# A helical minibinder against demethylmenaquinone methyltransferase

The binder covers a surface of *Methanobrevibacter oralis* demethylmenaquinone methyltransferase that is built from helices, loops and a little strand. Aromatic rings and leucines form a nonpolar patch there, with charged side chains around its rim.

Target sequence: MTDEDKIYTGHHIEDKELIKNARKPEGELGHQILDRMNKSHELMARWGVSYFKVVPENKILDIGCGGGRNLERFSKQISDEGKVVGIDYSEVSIEKSIKHNQKAIDEGKVEVIQGSVSEMPFEDESFDIATAFETIYFWPDFINDLKEVYRVLKKGGFIFICNEAIYEEGKMDKYDDLVELLDMKIYSEDVLKASLENAGFVEFKAHIQKDEGWICLTARKD

Starting binder, 91 residues: SDDDDERELYFIIGLFGMKLQMRLQEQGSPLDILRVVQDLLDSGDYSNLEEVLYQIVDDVAAEMGEEAGAAAEEFVDKFFDYLDKFLEDDD

Backbone model:
Amino acid sequence: MTDEDKIYTGHHIEDKELIKNARKPEGELGHQILDRMNKSHELMARWGVSYFKVVPENKILDIGCGGGRNLERFSKQISDEGKVVGIDYSEVSIEKSIKHNQKAIDEGKVEVIQGSVSEMPFEDESFDIATAFETIYFWPDFINDLKEVYRVLKKGGFIFICNEAIYEEGKMDKYDDLVELLDMKIYSEDVLKASLENAGFVEFKAHIQKDEGWICLTARKD
Amino acid sequence: SDDDDERELYFIIGLFGMKLQMRLQEQGSPLDILRVVQDLLDSGDYSNLEEVLYQIVDDVAAEMGEEAGAAAEEFVDKFFDYLDKFLEDDD
């Protein structure tokens, strides 16, 4: 690992004194911390997806697909009869997802589309499963966006949401300035449930991993 | 408690990176600052956070002009104002 790999570098990135003085976070301690953080994100996703089963013919939508790690996860579980589609607002995320999943895209198993959850370019009842990993805090209009997810799900399909479980009643003051600065929202489980029900979903189920601070949930379209 | 603080910092810094990337995307920027933020988070060493974020500000100014750079700087400034308060409470 080089210092250049760890520092964003625009058109004028080289500073010999900066490079000389840059910390080398690759030490044994740095690797231990990095492994724990990366392992936690992967462990959360693996934990969350253990609450449902993917079958080979499933058509799966990943909303806010980011760098495409979960697109890869689902693409390995489907057959040629299935499909995994990622949608993300960010053009940068789309480029990363495509690079990460190029082989599965070439095989026709994965598709990545730039777009907003608020108005998705899919027909009604196109997907068996819709997933959102860690992205709902930035959805522009949560209830209406959930209705858009409801629209694109088949009858009997479900939405899956997996996030850090950071909401604690009476202890949210420390986030007040952050949520204002970032124009985001943090939802309680009760608000999540009510919002999903308002959007038409039924059979709400939530699971909390208390020791790790994770929550995941599902809700079904009848 | 120290593990909880690291987890919260990871979460907070990650959210900031995502929002900054979204704002740049809305302005038509080709910059991938989220990769830089994620590399910092993956390193586990936050001692360079200030240097990294203000370098991003400079890169925004160079790529998108001084007005965009100033807006990014104000956003980063406010984020550090938040972090200073957050870390004070966790002594």
């Amino acid at each position: 690992m080089t210092d250049e790999d760890k520092i964003y570098t625009g058109h004028h990135i080289e500073d010999k004194e900066l490079i000389k003085n840059a910390r080398k976070p690759e030490g044994e301690l740095g690797h231990q911390i990095l492994d724990r953080m990366n392992k936690s994100h992967e462990l959360m996703a693996r934990w969350g997806v253990s609450y449902f089963k993917v079958v080979p013919e499933n058509k799966i939508l990943d909303i806010g697909c980011g760098g495409g790690r979960n697109l890869e996860r689902f693409s390995k579980q489907i057959s040629d009869e299935g499909k995994v589609v990622g949608i993300d607002y960010s053009e940068v995320s789309i480029e990363k997802s495509i690079k990460h999943n190029q082989k599965a895209i070439d095989e026709g198993k994965v598709e990545v589309i730039q777009g907003s959850v608020s108005e998705m370019p899919f027909e009604d009842e196109s997907f068996d499963i819709a997933t959102a990993f860690e992205t709902i805090y930035f959805w522009p209009d949560f209830i209406n966006d959930l209705k858009e997810v409801y629209r694109v799900l088949k009858k009997g399909g479900f939405i899956f949401i997996c996030n850090e479980a950071i909401y604690e009643e009476g202890k949210m003051d420390k986030y007040d300035d952050l949520v204002e600065l970032l124009d985001m929202k943090i939802y309680s489980e009760d608000v999540l449930k009510a919002s999903l029900e308002n959007a038409g979903f039924v059979e709400f189920k939530a699971h909390i991993q208390k020791d790790e601070g994770w929550i995941c949930l599902t809700a079904r379209k009848d | 408690s120290d593990d909880d603080d690291e987890r919260e910092l990871y979460f907070i810094i990650g959210l900031f990176g995502m929002k900054l990337q979204m704002r740049l995307q809305e302005q038509g920027s080709p910059l991938d600052i989220l990769r830089v933020v994620q590399d910092l988070l993956d390193s586990g060493d936050y001692s360079n956070l200030e240097e990294v974020l203000y370098q991003i500000v400079d890169d925004v100014a160079a790529e998108m002009g001084e007005e965009a750079g100033a807006a990014a700087e104000e956003f980063v400034d406010k984020f550090f104002d938040y972090l200073d308060k957050f870390l004070e409470d966790d002594d």

The binder's first helix lies across the target's Y137 and F138 and reaches to Y89–V92, while its fourth helix rests against the target's K174–L182. Every mutation is made in the binder, and each mutant is compared with the parent, the best design so far. All structures and binding effects described here are computed, and none has been checked by experiment.

## 1. G44D, E51T and D59E

The binder's G44 lies in a loop, and E51 and D59 are in helix 3. None has a steady contact with the target.

Predicted affinity decreases, and the starting design remains the parent. D44 reaches the target's G27 and H31, but the binder shifts. Its Q21 leaves the target's V92, and its R35 approaches the target's K96. Bringing these positive charges together may be costly, though no single mutation can be blamed.

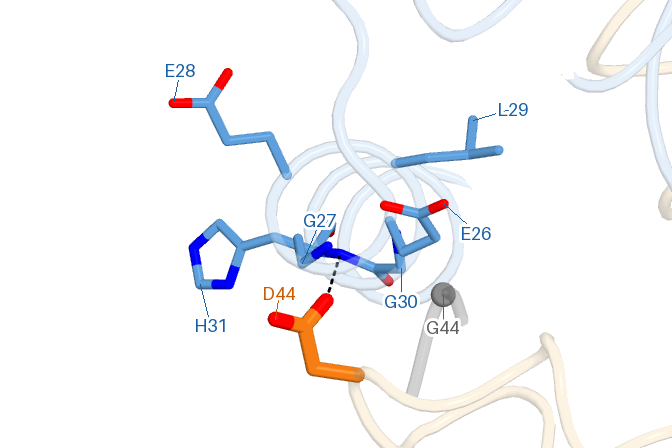
G44D near target G27 and H31, with the old side chain in gray, the new one in orange and target residues in blue. These views use one predicted model apiece and draw its polar contacts as dashes; the description keeps to bonds found in a majority of the models.

## 2. D3E, Y46W and Y82N

In the parent, D3 forms a salt bridge with the target's R36, and the loop residue Y46 grazes M37. Y82, in helix 4, lies against the target's D177 and L178 and hydrogen-bonds to the backbone of K174.

The modelled interaction gets much weaker, and the mutant is discarded. It has no reliable bound position. Replacing the ring at 82 with a small amide could uncover the target's L178, but the other mutations may contribute.

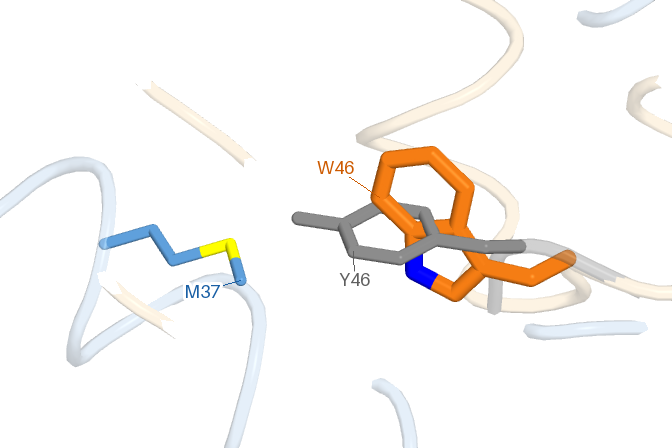
Y46W beside the target's M37.

## 3. R7E

This mutation reverses a charge early in helix 1, where R7 lightly touches the target's E164, D211 and E212.

Predicted affinity falls, so arginine stays. The binder moves, and E7 finds no lasting partner. A positive side chain probably suits this acidic cluster even without close contact, whereas glutamate would be repelled.

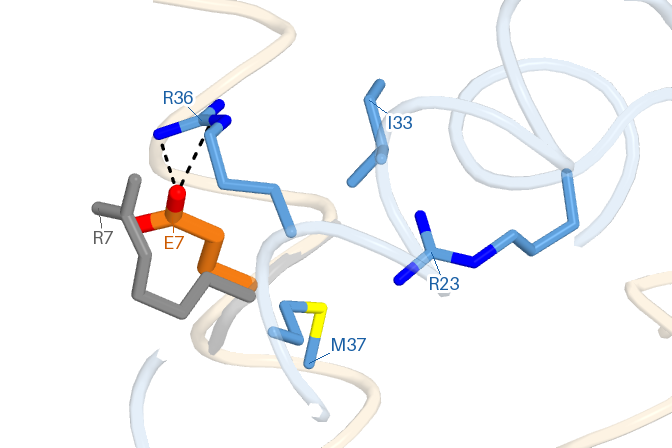
R7E with target residues R23, I33, R36 and M37.

## 4. E26M

E26 sits toward the far end of helix 1, against the ring of the target's Y89.

Methionine brings a large decrease in predicted affinity and is not kept. The model cannot place this mutant with confidence. Methionine can generally pack against a ring, so the loss suggests that the carboxylate supplies something more, perhaps a polar interaction with the tyrosine hydroxyl.

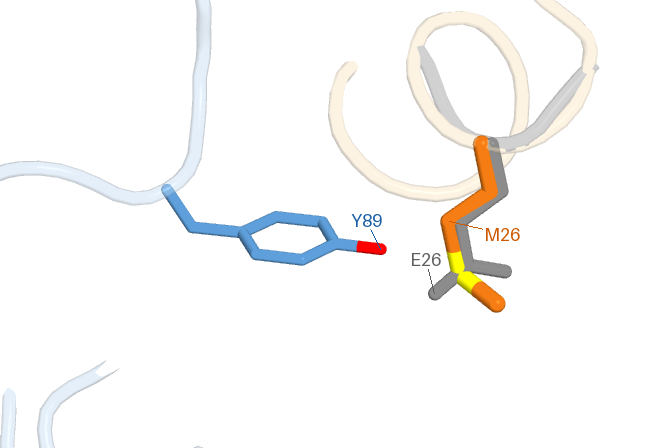
E26M next to the target's Y89.

## 5. M18K, Q38E and Y82F

The binder's M18 rests on the target's F138, while Q38 in helix 2 has no steady partner. Y82 covers the target's D177 and L178 and bonds to the K174 backbone.

The modelled interaction gets stronger, and this mutant becomes the parent. E38 forms a salt bridge with the target's K96, and K18 brushes E134 and F138. F82 keeps the ring contacts while giving up the hydrogen bond. As the binder resettles, its F79 gains the target's L178, its F86 gains Y175, and its Q25 bonds to the Y89 backbone. Better charge pairing and aromatic packing could both help, but their shares cannot be separated.

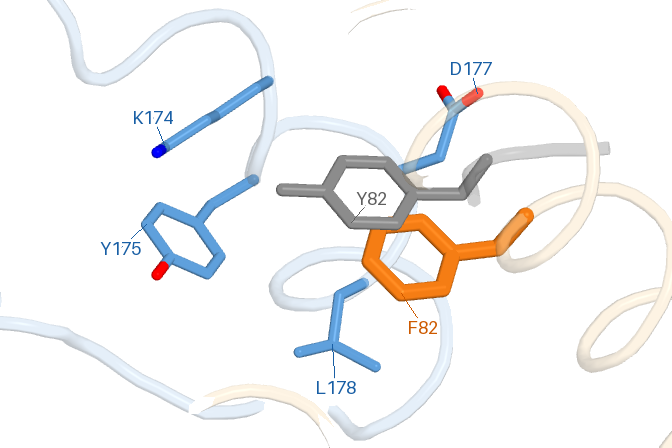
Y82F among target residues K174, Y175, D177 and L178.

## 6. K19E, D45L and F75Y

K19, in helix 1, packs against the target's F138 and L182 and hydrogen-bonds to the L182 backbone. The loop residue D45 touches the target's K24, and F75 in helix 4 covers L181 and L182.

Predicted affinity drops sharply, leaving the parent in place. No dependable complex emerges. Glutamate cannot replace lysine as a donor to a backbone carbonyl, which is one plausible cause. Removing an acid near the target's K24 or adding a hydroxyl beside its leucines could also hurt.

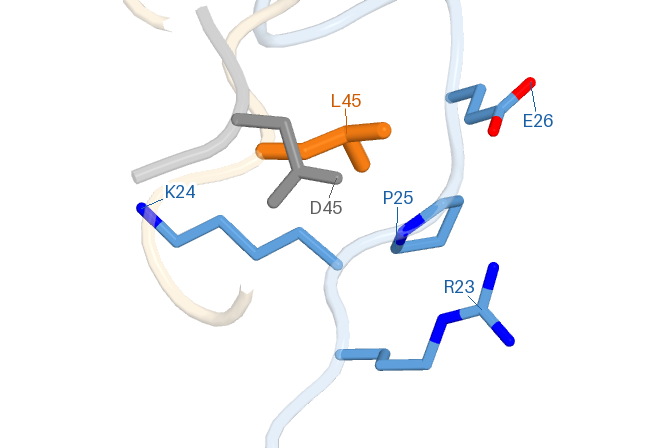
D45L beside the target's R23–E26 segment.

## 7. K19R, Y46M and F75D

The parent's K19 bonds to the backbone of the target's L182 and packs on F138 and L182. Its Y46 lies against the target's R23, and its F75 against L181 and L182.

Predicted affinity is essentially unchanged, and the parent is retained. R19 preserves lysine's contacts and adds a bond to the target's D183 backbone. M46 loses contact, and D75 keeps only L181. In the shifted complex, the binder's F16 covers both leucines and its R23 bonds to the L181 backbone, while its Y10 leaves H41. Gains and losses may cancel.

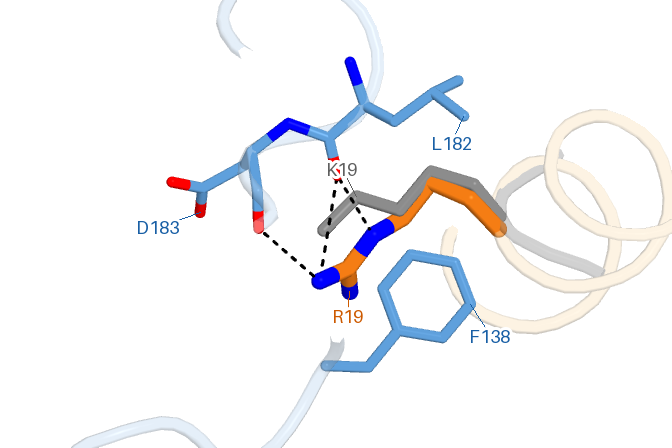
K19R with the target's F138, L182 and D183.

## 8. E50D, K78R and F79H

E50 in helix 3 has no steady target contact. In helix 4, K78 touches the target's L181, and F79 spans L178 and L181.

The modelled interaction becomes far weaker, and the mutations are dropped. The binder's placement is too uncertain to assign contacts. The first two substitutions conserve charge, so suspicion falls on the polar histidine facing two leucines, although it is not tested alone.

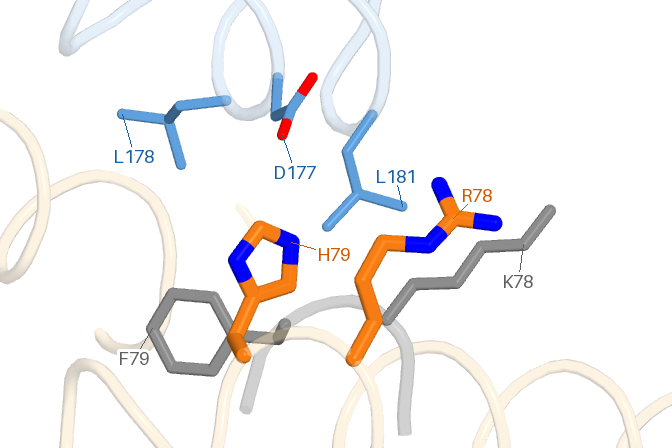
K78R and F79H opposite target D177, L178 and L181.

## 9. F16L, D32N and Y46M

F16 in helix 1 only grazes the target's L182. Of the two loop residues, D32 touches the target's V92 and Y46 touches R23.

The result is a decrease in predicted affinity, so the parent stands. L16 and N32 keep their predecessors' contacts, but M46 has no partner. The binder's F11 trades the target's I166 for A165, and its Y10 loses H41. Neutralizing D32 may also reduce attraction to the target's nearby K96.

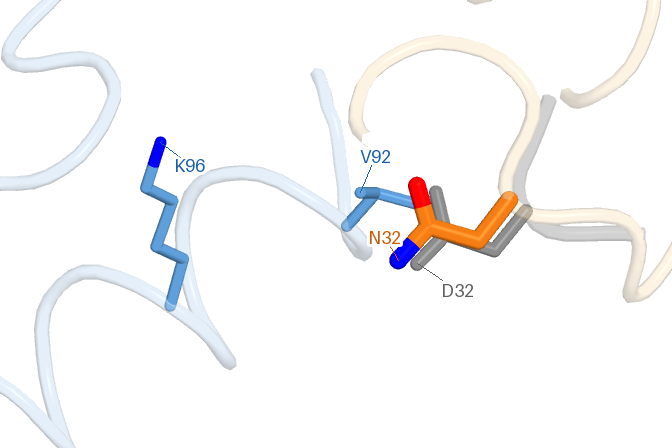
D32N near the target's V92 and K96.

## 10. R7E, D42E and Y46W

The parent's R7 now brushes the target's E164, E212 and G213. D42 in helix 2 lightly touches the target's L34 and N38, and Y46 rests on R23.

The modelled interaction gets weaker, and nothing is carried forward. E7 forms a salt bridge with the target's R36 and touches M37, E42 packs on L34, and W46 retains R23. However, the binder's F11 loses the target's Y137 and E164, and its Y10 loses H41. The new ion pair apparently fails to repay the disturbed aromatic packing, consistent with the loss from R7E alone.

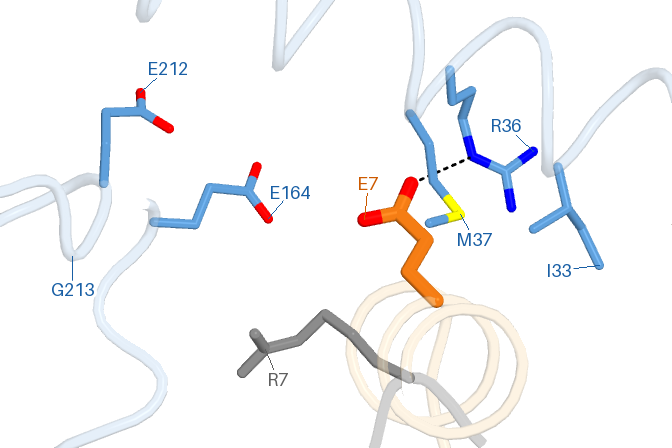
R7E with target residues R36, M37, E164 and E212.

## 11. K19Q, Q25E and D39S

K19 contacts the target's F138 and L182. Further along helix 1, Q25 hydrogen-bonds to the backbone of the target's Y89 and E91 and packs on S90 and E91. D39 in helix 2 has no steady partner.

Predicted affinity decreases, and the parent is kept. Q19 retains lysine's contacts, and S39 remains unengaged. E25 bonds to the target's S90 and the E91 backbone but loses the Y89 bond, perhaps because a carboxylate lacks glutamine's donor group. The binder's M22 also leaves the target's F138, and its E26 loses a hydrogen bond to Y89.

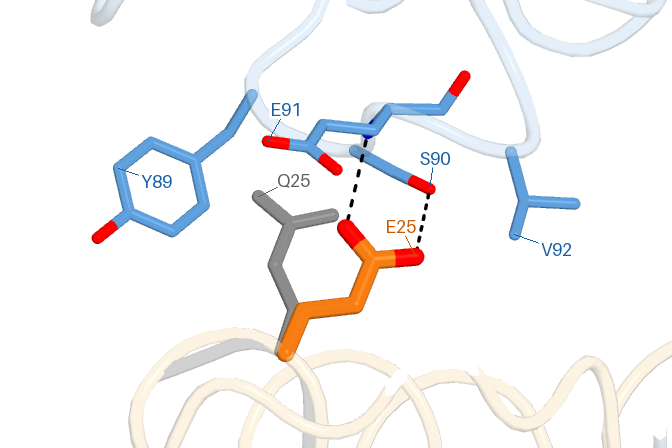
Q25E along the target's Y89–V92 segment.

## 12. E6L, L41I and L87V

E6 in helix 1 lies against the target's I33. L41 in helix 2 and L87 in helix 4 make only glancing contact with the target's L34 and I19, respectively.

This combination weakens the modelled interaction and is set aside. L6 merely brushes the target's I33 and M37, I41 still grazes L34, and V87 loses contact. The binder's Y10 again leaves the target's H41. The added leucine seems to bury little surface, while isoleucine and valine, branched near the backbone, may suit the helices less well.

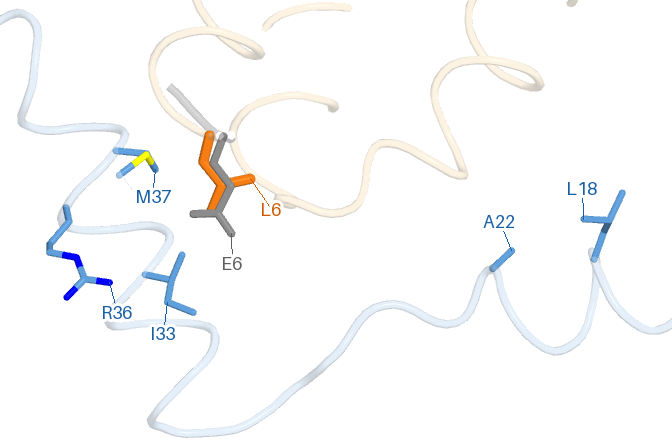
E6L near the target's I33, R36 and M37.

## 13. K18F

The parent's K18, midway along helix 1, lightly touches the target's E134 and F138.

With phenylalanine, predicted affinity decreases, so lysine remains. F18 does pack on the target's F138, but the binder shifts and its M22 loses that same ring. A rigid ring may crowd a site that accommodates flexible methionine or lysine, and it removes a positive charge near the target's E134.

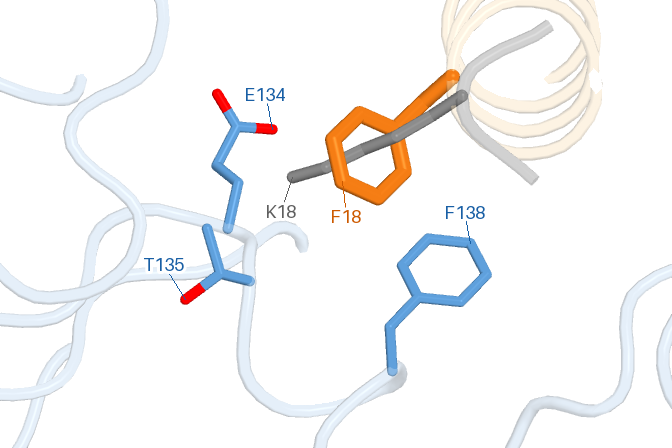
K18F facing target E134, T135 and F138.

## 14. G14N

G14 lies within helix 1 and has no steady contact with the target.

Predicted affinity increases, making this mutant the new parent. N14 just reaches the target's E134, and a shift lets the binder's F11 add a contact with I186. Asparagine may help seat the helix or make it less flexible than glycine does. Its own light contact seems too little to explain the gain.

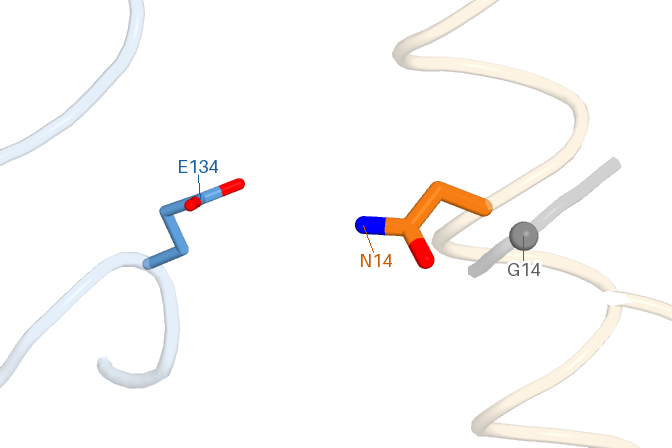
G14N beside the target's E134.

## 15. F86W

F86, near the end of helix 4, packs against the target's K174 and Y175.

The modelled interaction gets weaker, and phenylalanine is retained. W86 keeps the target's K174 but exchanges Y175 for I13. The binder's Y46 and L87 gain contacts with the target's R23 and I19, while its F11 loses I186. The larger ring appears to favor peripheral contacts at the expense of central ones.

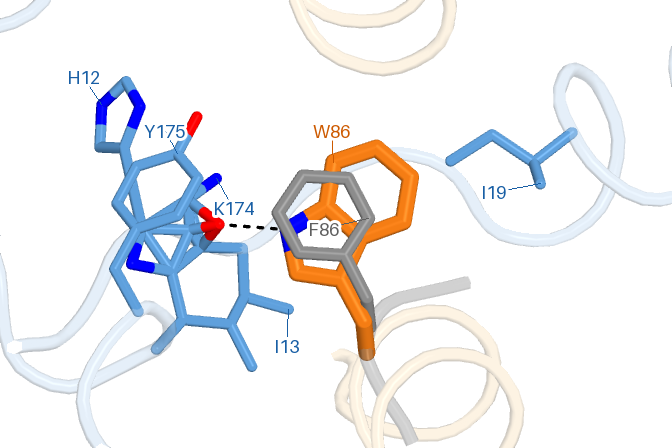
F86W among target residues I13, I19, K174 and Y175.

## 16. L40S

L40 belongs to helix 2 and makes no steady contact with the target.

Predicted affinity falls steeply, and the mutant is rejected. S40 has no target partner either, yet the binder moves: its F11 loses the target's I186, and its M22 loses F138. Leucine probably supports the binder's own core, where a small polar replacement could loosen the helices that present the binding surface.

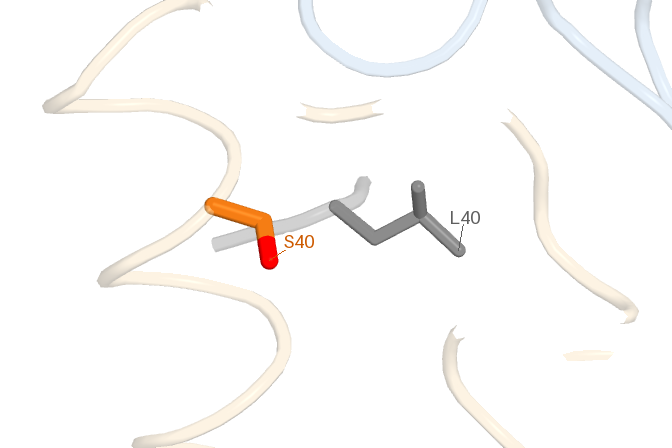
L40S in the binder, with no target residue close enough to be drawn.

## 17. Y10F, E26K and D45E

In helix 1, Y10 packs on the target's M37 and H41, and E26 on Y89. D45 grazes the target's K24 and L34.

The modelled interaction gets much weaker, so the parent is unchanged. F10 keeps the target's H41 but swaps M37 for R36, K26 still touches Y89, and E45 loses contact. The binder's N14 gains a bond to the target's H41, and its I13 reaches I33 and M37. At the other end of the helix, Q21 leaves the target's V92 and Q25 loses both backbone bonds. The result echoes E26M, though it does not isolate position 26.

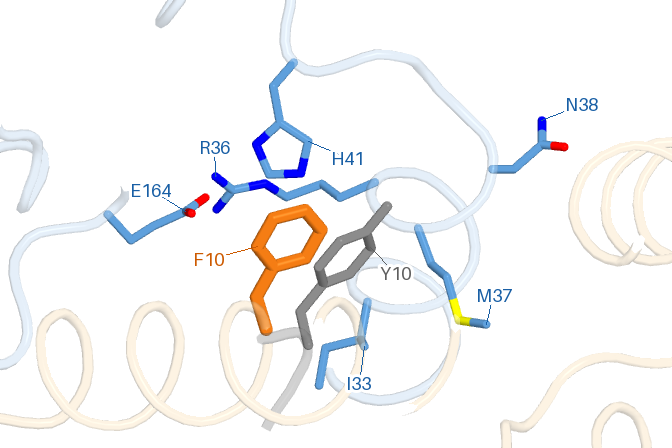
Y10F with the target's R36, M37 and H41.

## The resulting design and what the surface favors

The best design is mutant 14, which carries G14N, M18K, Q38E and Y82F. Its predicted affinity is far higher than that of the starting binder, and its interface is modelled with confidence.

Final binder: SDDDDERELYFIINLFGKKLQMRLQEQGSPLDILRVVEDLLDSGDYSNLEEVLYQIVDDVAAEMGEEAGAAAEEFVDKFFDFLDKFLEDDD

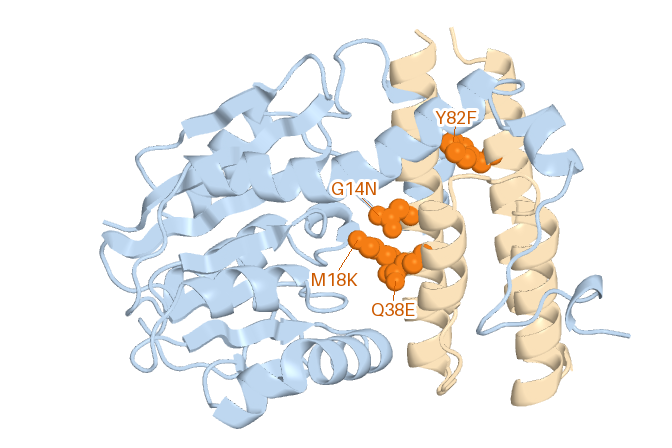
The final complex, with the target in pale blue, the binder in pale orange and side chains that differ from the start as orange spheres.

The predictions favor a nonpolar center on helix 1. The binder's F11 meets the target's Y137, I166 and I186, while I12, L15 and M22 cover a patch that includes Y175, L178, M184 and F138. The binder's Y10 adds a ring against the target's M37 and H41. On helix 4, phenylalanines at 79, 82 and 86 suit the target's K174–L181 stretch. Position 75 appears more forgiving, at least alongside arginine at 19.

Around this center, the models favor specific polar partners. The binder's R7 faces the target's D211 and E212, its E8 pairs with K174, its K85 with D177, and its D32 and E38 with K96. Position 19 appears to need a hydrogen-bond donor for the target's L182 backbone, and Q25 and E26 suit the segment beginning at Y89. Near the target's E134, asparagine is preferred to glycine at binder position 14, and lysine to phenylalanine at 18.

The predictions argue against an acid at 7, removal of the acid at 26, a larger ring at 86 and serine in place of L40. New peripheral contacts tend to accompany a weaker modelled interaction when they come at the cost of the packing made by the binder's F11 or M22.